# Designing a minibinder against an Acinetobacter spore coat protein U/FanG domain

An extended protein strand poses two chemical problems for a binder. Its backbone needs hydrogen-bond partners in the correct register, and its alternating side chains need neighbours of suitable size and polarity. The site considered here, on a spore coat protein U/FanG domain-containing protein from Acinetobacter, consisted of such a strand and adjoining loops. All structures and binding outcomes described were computed, and none was measured in an assay.

Target sequence: MFKSMKLKTLCLSGCVFLNTQFVYAGSGSVSLKSEITLEPACLINQKNALQGEHIPQLGLLDFGEQGSAFTHASAILSNEFNNAISILCPEGSHVKVVFNAGLNATQVPPQFAAEYQRAMANGAGEYIAYQIYENNKAGKVLTPEASLDFLGGDEYVFRIYAEAVNLQSLSKGEYSDQITISVNF

Starting binder, 64 residues: SKKFSIEQRYDYTFDENGKLKLDAENLVISNSKNMTKFERREIEQHLAEMYEEAREEARRLRGR

The starting binder paired its own strand, through backbone hydrogen bonds, with the target stretch from Gly26 to Leu38. A binder helix lay alongside, reaching from target Leu88 and Ala41 at one end to target Val30 at the other. Every mutation was made in the binder, and each mutant was compared with the template, meaning the best design up to that point.

## Mutant 1

Changing tyrosine 10 to phenylalanine and phenylalanine 38 to tryptophan left the ranking about the same, and the template stayed. On the binder strand, Phe10 kept the backbone bond to target Val30 and the contact with target Leu32, suggesting that the hydroxyl was dispensable. In the helix, Phe38 had rested against target Ala41 and Leu43. The larger tryptophan also reached target Leu38 and Pro90 and hydrogen-bonded to the Ala41 backbone, while binder Phe4 lost its side-chain contact with target Ile36.

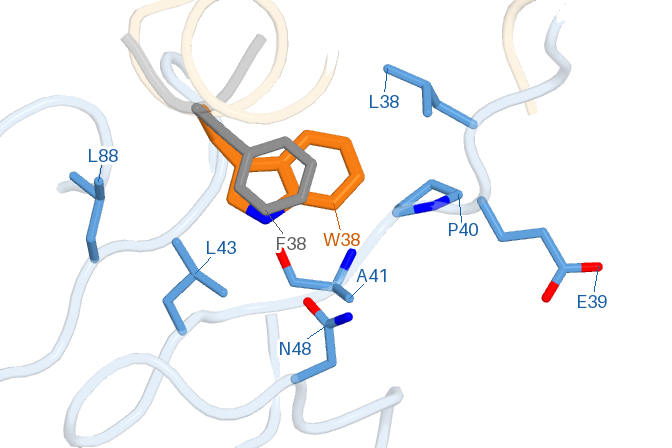
Phenylalanine 38 to tryptophan near target Leu38, Ala41 and Leu43, with the old side chain gray, the new one orange and target residues blue. Dashes in these pictures mark polar contacts in a single prediction; only those that persist from model to model count as bonds in the text.

## Mutant 2

Phenylalanine 38 to tryptophan, made alone, gave no appreciable change in predicted binding and was not kept. This time the ring left target Ala41 and Leu43 and lay only against target Leu38. Binder Phe4 again lost its packing with target Ile36. The differing placements suggested that tryptophan had no settled seat in this background.

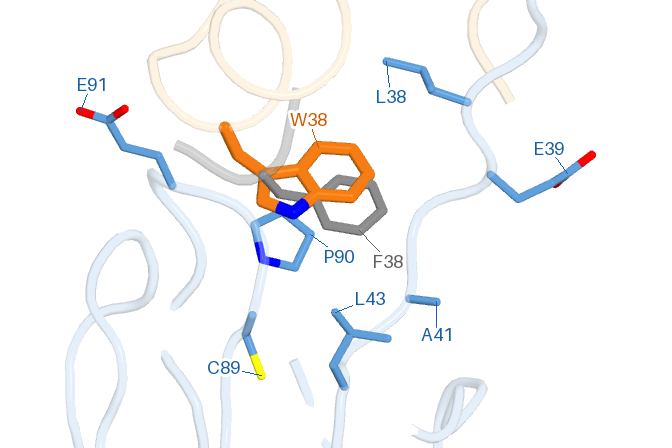
Phenylalanine 38 to tryptophan, with target Leu38, Ala41, Leu43 and Pro90.

## Mutant 3

Lysine 3 to threonine, phenylalanine 38 to tryptophan and glutamate 42 to asparagine together produced a far better predicted binder, which became the template. Thr3 traded the lysine's salt bridge with target Glu35 for a hydrogen bond to target Thr37. Trp38 now nestled among target residues Leu38 to Ala41 and Leu88 to Pro90, hydrogen-bonding to the Ala41 backbone. Asn42 kept the contact with target Leu38, and binder Arg41 gained a contact with target Leu88 and a salt bridge to target Glu155.

Since tryptophan alone had been neutral, the gain needed at least one of its companions. Perhaps the shorter, uncharged Asn42, one helical turn away, let the ring settle, but no mutant isolated that effect.

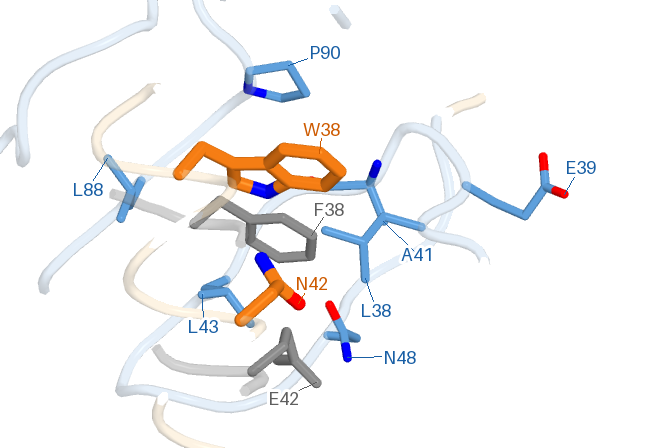
Phenylalanine 38 to tryptophan and glutamate 42 to asparagine, with target Leu38, Ala41, Leu88 and Pro90.

## Mutant 4

With tyrosine 12 changed to arginine and phenylalanine 14 to tyrosine, the modelled interaction got weaker, and the template stood. Tyr12 had covered target Ser27 to Val30, whereas arginine kept only the backbone bond to Gly28. Tyr14 lost the backbone bond to target Gly26 and merely grazed Ser27. A flat ring probably suited this stretch because glycine and serine leave the backbone exposed, although either mutation could have caused the loss.

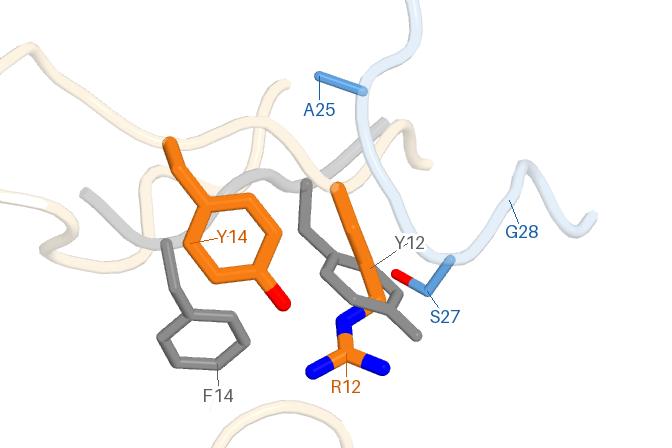
Tyrosine 12 to arginine and phenylalanine 14 to tyrosine near target Ala25, Ser27 and Gly28, with the old binder laid onto the new pose.

## Mutant 5

Glutamate 57 to proline ranked worse and was discarded. The glutamate had leaned from the helix onto target Val30, while proline made no lasting contact. Binder Tyr10 picked up Val30, and Tyr12 lost target Ser27. Proline lacks the amide hydrogen needed within a helix, so distortion was a plausible cause.

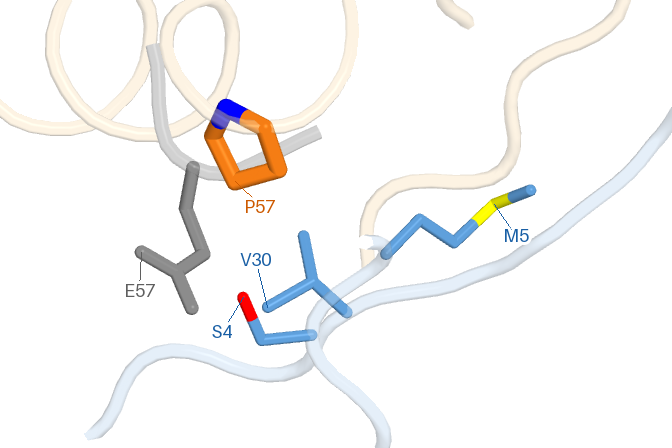
Glutamate 57 to proline, with target Ser4, Met5 and Val30.

## Mutant 6

Methionine 50 to leucine with arginine 62 to methionine ranked level with the template, which was retained. Leu50 covered target Leu32 and Ser34 as methionine had, consistent with either hydrophobic side chain serving there. Met62 reached target Gly26, where arginine had made no regular contact, but binder Thr13 and His46 lost their packing against target Ser27 and Ser34, respectively.

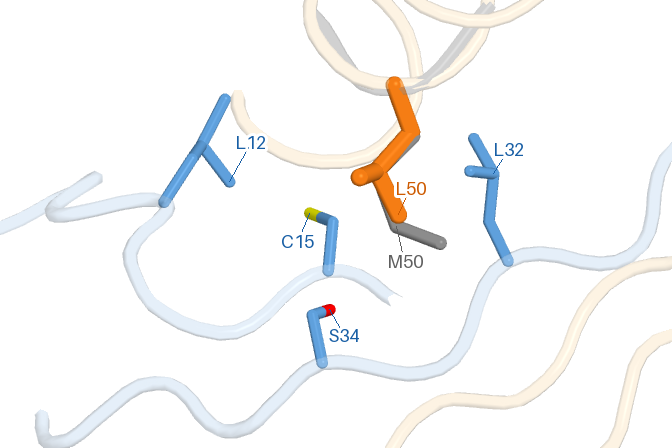
Methionine 50 to leucine near target Leu32 and Ser34, with the old binder laid onto the new pose.

## Mutant 7

Changing glutamate 7 to methionine and lysine 37 to leucine made the modelled interaction stronger, and both mutations entered the template. Met7, on the strand, still lay along target Lys33 but could not form the glutamate's salt bridge. Leu37, in the helix, gave up a salt bridge to target Asp154 and met target Leu88 instead. Exposed ion pairs often contribute little because water competes for the charges, so nonpolar contact may have been worth more. The two contributions were not separated.

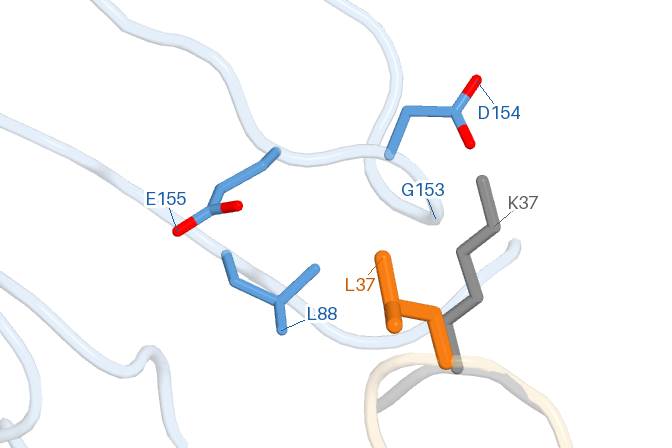
Lysine 37 to leucine, with target Leu88, Asp154 and Glu155.

## Mutant 8

Phenylalanine 4 to aspartate plus tyrosine 10 to tryptophan ranked far worse and was rejected. No reliable complex was predicted, so new contacts could not be read. In the template, these strand residues had made backbone bonds to target Ile36 and Val30, with their rings against target Leu38 and Leu32. A charge beside Leu38, extra bulk beside Leu32, or both might have upset the pairing.

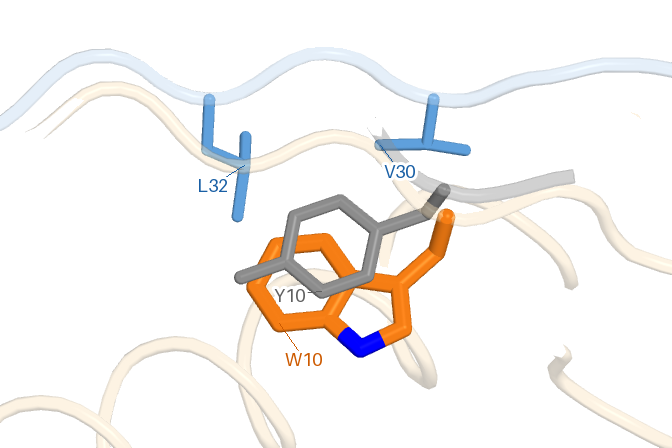
Tyrosine 10 to tryptophan, with target Val30 and Leu32.

## Mutant 9

Serine 5 to threonine, aspartate 15 to alanine and methionine 50 to alanine gave a much poorer predicted binder, leaving the template in place. Thr5 made fuller contact with target Lys33 and Glu35, and Ala15 lost only a glancing contact with target Ala25. Ala50 no longer reached target Leu32 or Ser34, and binder Tyr12 and Glu57 both lost target Val30. Removing hydrophobic bulk at position 50 was the likeliest cause, since leucine had been tolerated there.

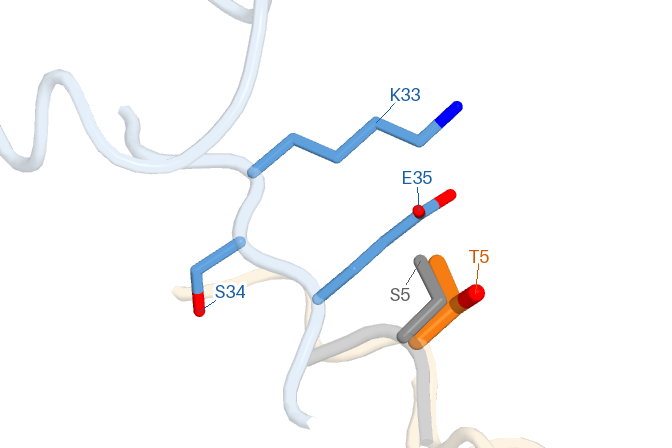
Serine 5 to threonine near target Lys33, Ser34 and Glu35, with the old binder laid onto the new pose.

## Mutant 10

When phenylalanine 14 was changed to leucine, leucine 37 to methionine and isoleucine 43 to glutamate, the design ranked far worse and was dropped. Its placement on the target was uncertain. Phe14 had covered target Ala25 and Gly26, Leu37 had met target Leu88, and Ile43 had only brushed target Ile36. Losing the ring or introducing a charge at a hydrophobic helix position could have mattered, but the contacts did not identify a cause.

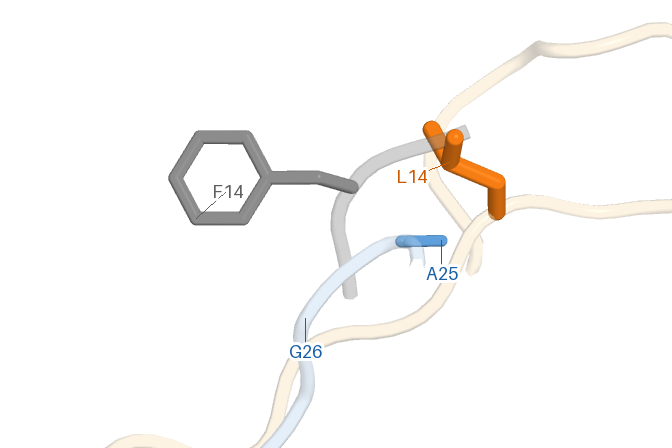
Phenylalanine 14 to leucine near target Ala25 and Gly26, with the mutant laid onto the template's pose.

## Mutant 11

Serine 5 to lysine, aspartate 11 to leucine and tryptophan 38 to glutamine greatly weakened the modelled interaction, and none was kept. No dependable binding arrangement emerged. Ser5 and Asp11 had touched the target strand only lightly, whereas Trp38 had filled the space between target Leu38, Pro40, Leu88 and Pro90. Replacing that broad ring with a smaller polar group was therefore the leading suspect, though it was not tested alone.

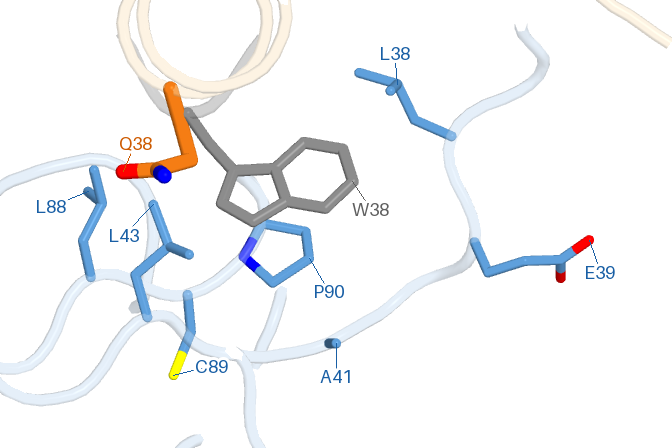
Tryptophan 38 to glutamine near target Leu38, Ala41, Leu88 and Pro90, with the mutant laid onto the template's pose.

## Mutant 12

The combination of phenylalanine 4 to leucine, isoleucine 6 to threonine and aspartate 11 to methionine was a far poorer predicted binder and was set aside. The complex could not be modelled with confidence. Phe4 and Ile6 had made backbone bonds to target Ile36 and Ser34, and Phe4 had also met target Leu38. Those bonds remained chemically possible, so smaller side chains may have supported the strand less well. An effect of replacing the peripheral Asp11 could not be excluded.

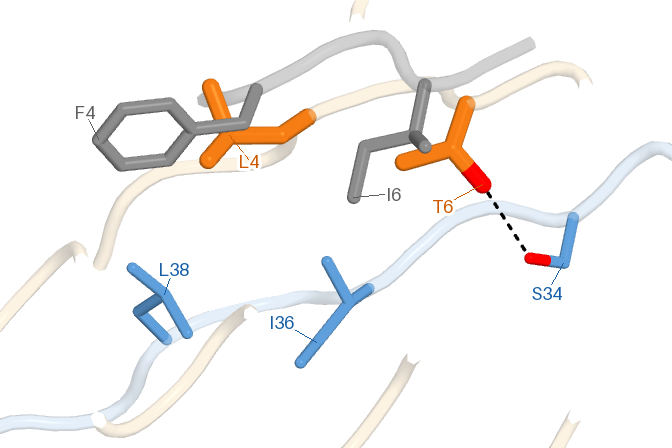
Phenylalanine 4 to leucine and isoleucine 6 to threonine, with target Ser34, Ile36 and Leu38.

## Mutant 13

Serine 1 to leucine, arginine 9 to alanine and glutamate 57 to alanine left predicted binding essentially unchanged, so the template remained. Leu1 settled against target Thr37 and Pro40, and binder Tyr10 and Asp11 gained hydrogen bonds to target Ser29. Position 9 stayed marginal, and Ala57 only skimmed target Val30. Tolerance of helix-friendly alanine supported the inference that proline at 57 had harmed the helix itself.

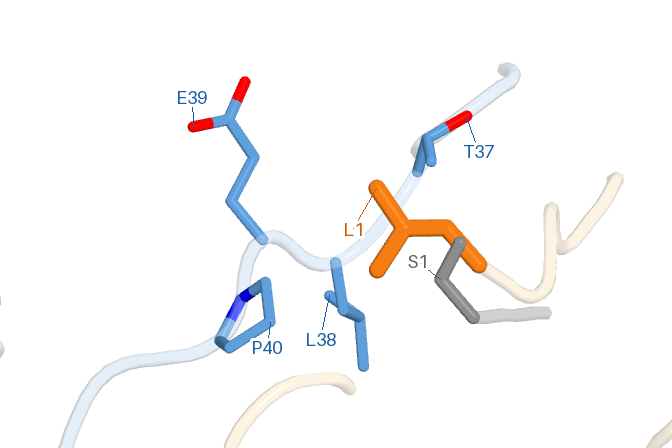
Serine 1 to leucine, with target Thr37, Leu38 and Pro40.

## Mutant 14

Arginine 62 to glycine ranked about the same and was not adopted. The arginine, near the helix end, had made only a faint contact with target Ala25, and glycine made none that persisted. Together with the earlier methionine, this suggested that position 62 contributed little.

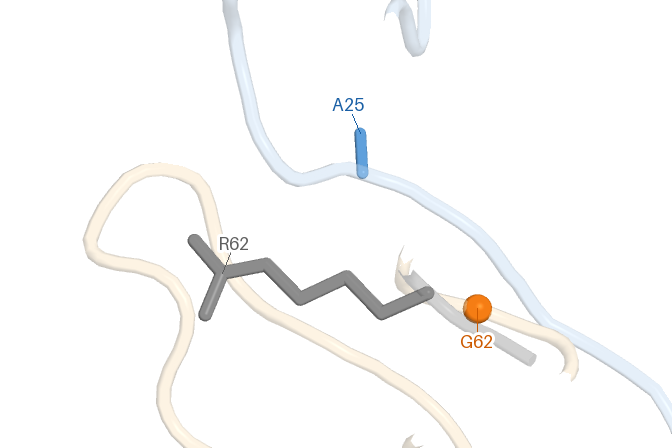
Arginine 62 to glycine, with target Ala25.

## Mutant 15

After tyrosine 12 was changed to lysine and leucine 37 to isoleucine, the modelled interaction became much weaker, and the template was kept. Ile37 still met target Leu88. Lys12 held on to target Gly28 but lost Ser27, Ser29 and Val30, and binder Phe14 lost its backbone bond and packing with target Gly26. New contacts with target Phe22 and Tyr24 evidently did not compensate. As with arginine, a flexible, charged chain seemed a poor substitute for the ring.

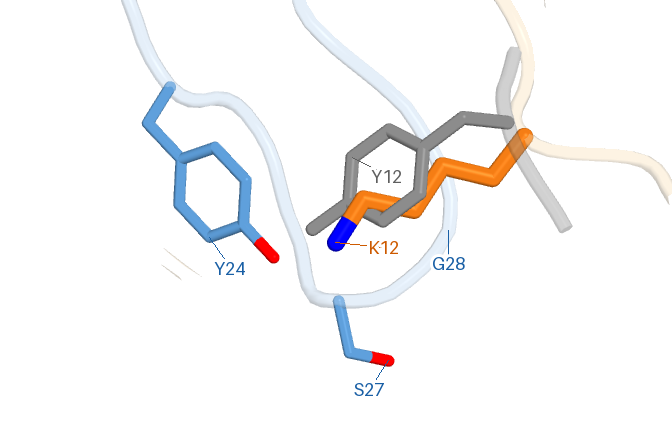
Tyrosine 12 to lysine near target Tyr24, Ser27 and Gly28, with the old binder laid onto the new pose.

## Mutant 16

Histidine 46 to leucine yielded a poorer predicted binder and was not carried forward. Both side chains reached from the helix to target Ser34 and Ile36, but only histidine hydrogen-bonded to Ser34. Because this was a single mutation and the packing partners survived, the lost hydrogen bond was the most direct explanation.

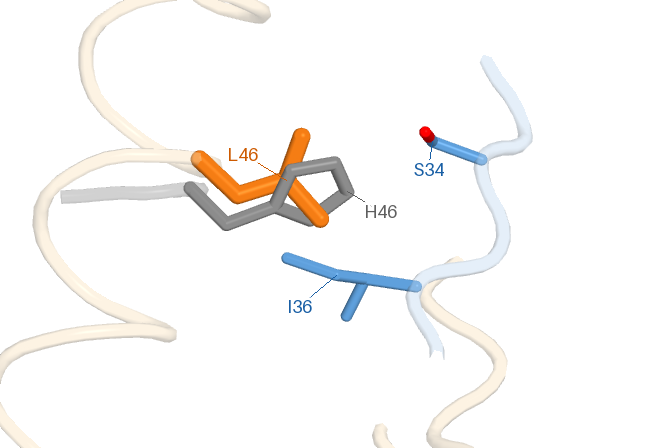
Histidine 46 to leucine, with target Ser34 and Ile36.

## Mutant 17

Aspartate 11 to serine, tyrosine 12 to leucine and histidine 46 to valine ranked far worse, and the template was unchanged. Ser11 remained peripheral. Leu12 kept the backbone bond to target Gly28, but its side chain left the Ser27 to Val30 stretch for target Phe22. Val46 retained target Ile36 and lost Ser34 entirely. Both losses echoed earlier mutants and may have added together.

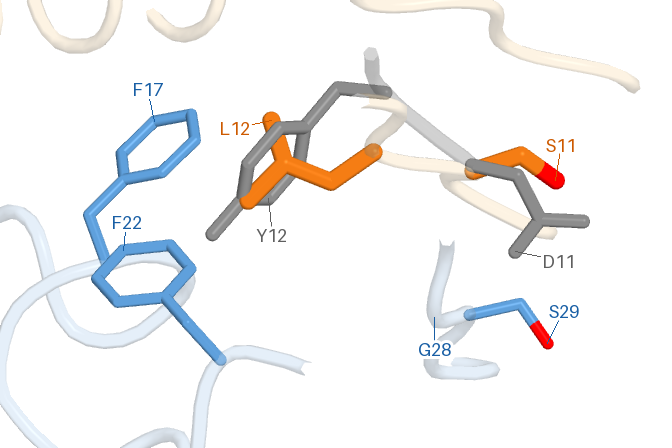
Tyrosine 12 to leucine and aspartate 11 to serine near target Phe22, Gly28 and Ser29, with the old binder laid onto the new pose.

## Mutant 18

Glutamine 45 to leucine gave a better predicted binder and became the template. The glutamine had hydrogen-bonded to the backbone of target Gln46, whereas leucine lay against target Leu43. Burying nonpolar surface at this part of the helix was apparently worth more than the polar bond it replaced.

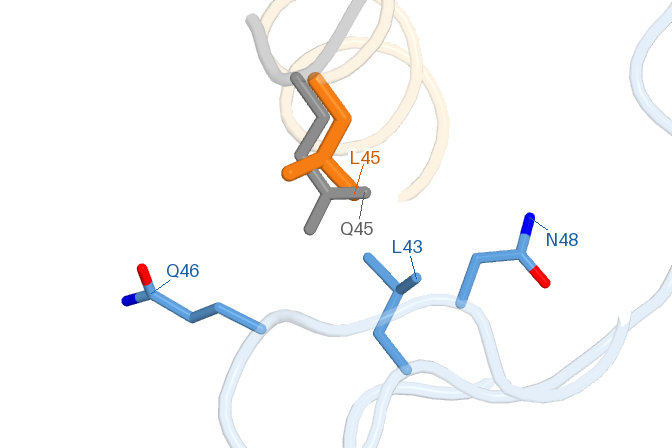
Glutamine 45 to leucine, with target Leu43, Gln46 and Asn48.

## The final design and what the target favors

Mutant 18 was the best design overall. It ranked far better than the start, and its interface was predicted with confidence. It carried lysine 3 to threonine, glutamate 7 to methionine, lysine 37 to leucine, phenylalanine 38 to tryptophan, glutamate 42 to asparagine and glutamine 45 to leucine.

Final binder: SKTFSIMQRYDYTFDENGKLKLDAENLVISNSKNMTLWERRNIELHLAEMYEEAREEARRLRGR

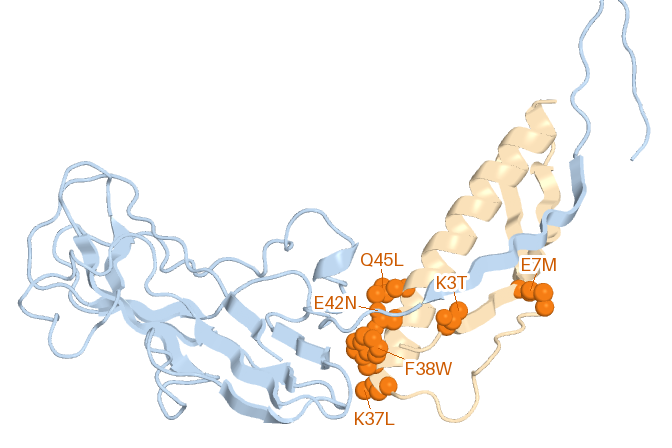
The whole final complex, with the target pale blue, the binder pale orange and side chains that differ from the start as orange spheres.

The predictions favored a binder strand whose even-numbered residues from 2 to 14 paired with the target backbone from Leu38 to Gly26. Aromatic rings at 4, 10, 12 and 14 accompanied that pairing. Every mutant lacking Tyr12 ranked worse, as did those replacing Phe4 or Phe14, though all carried other mutations too.

On the helix, the predictions favored Trp38 between the target's Pro40 and Pro90 loops, in the company of Thr3 and Asn42. They also favored leucine at 45 against target Leu43, and Leu37 against target Leu88 in combination with Met7 against target Lys33. Position 46 was best served by histidine, able to hydrogen-bond to target Ser34, and position 50 by methionine or leucine over target Leu32. Positions 1, 9 and 62 appeared permissive, and the binder's salt bridges to target Lys33, Glu35 and Asp154 appeared expendable.

The clearest things to avoid, by these predictions, were proline at helix position 57 and a purely aliphatic side chain at 46. Evidence from combined mutations also argued against losing the strand's rings or shrinking the side chains at 38 and 50.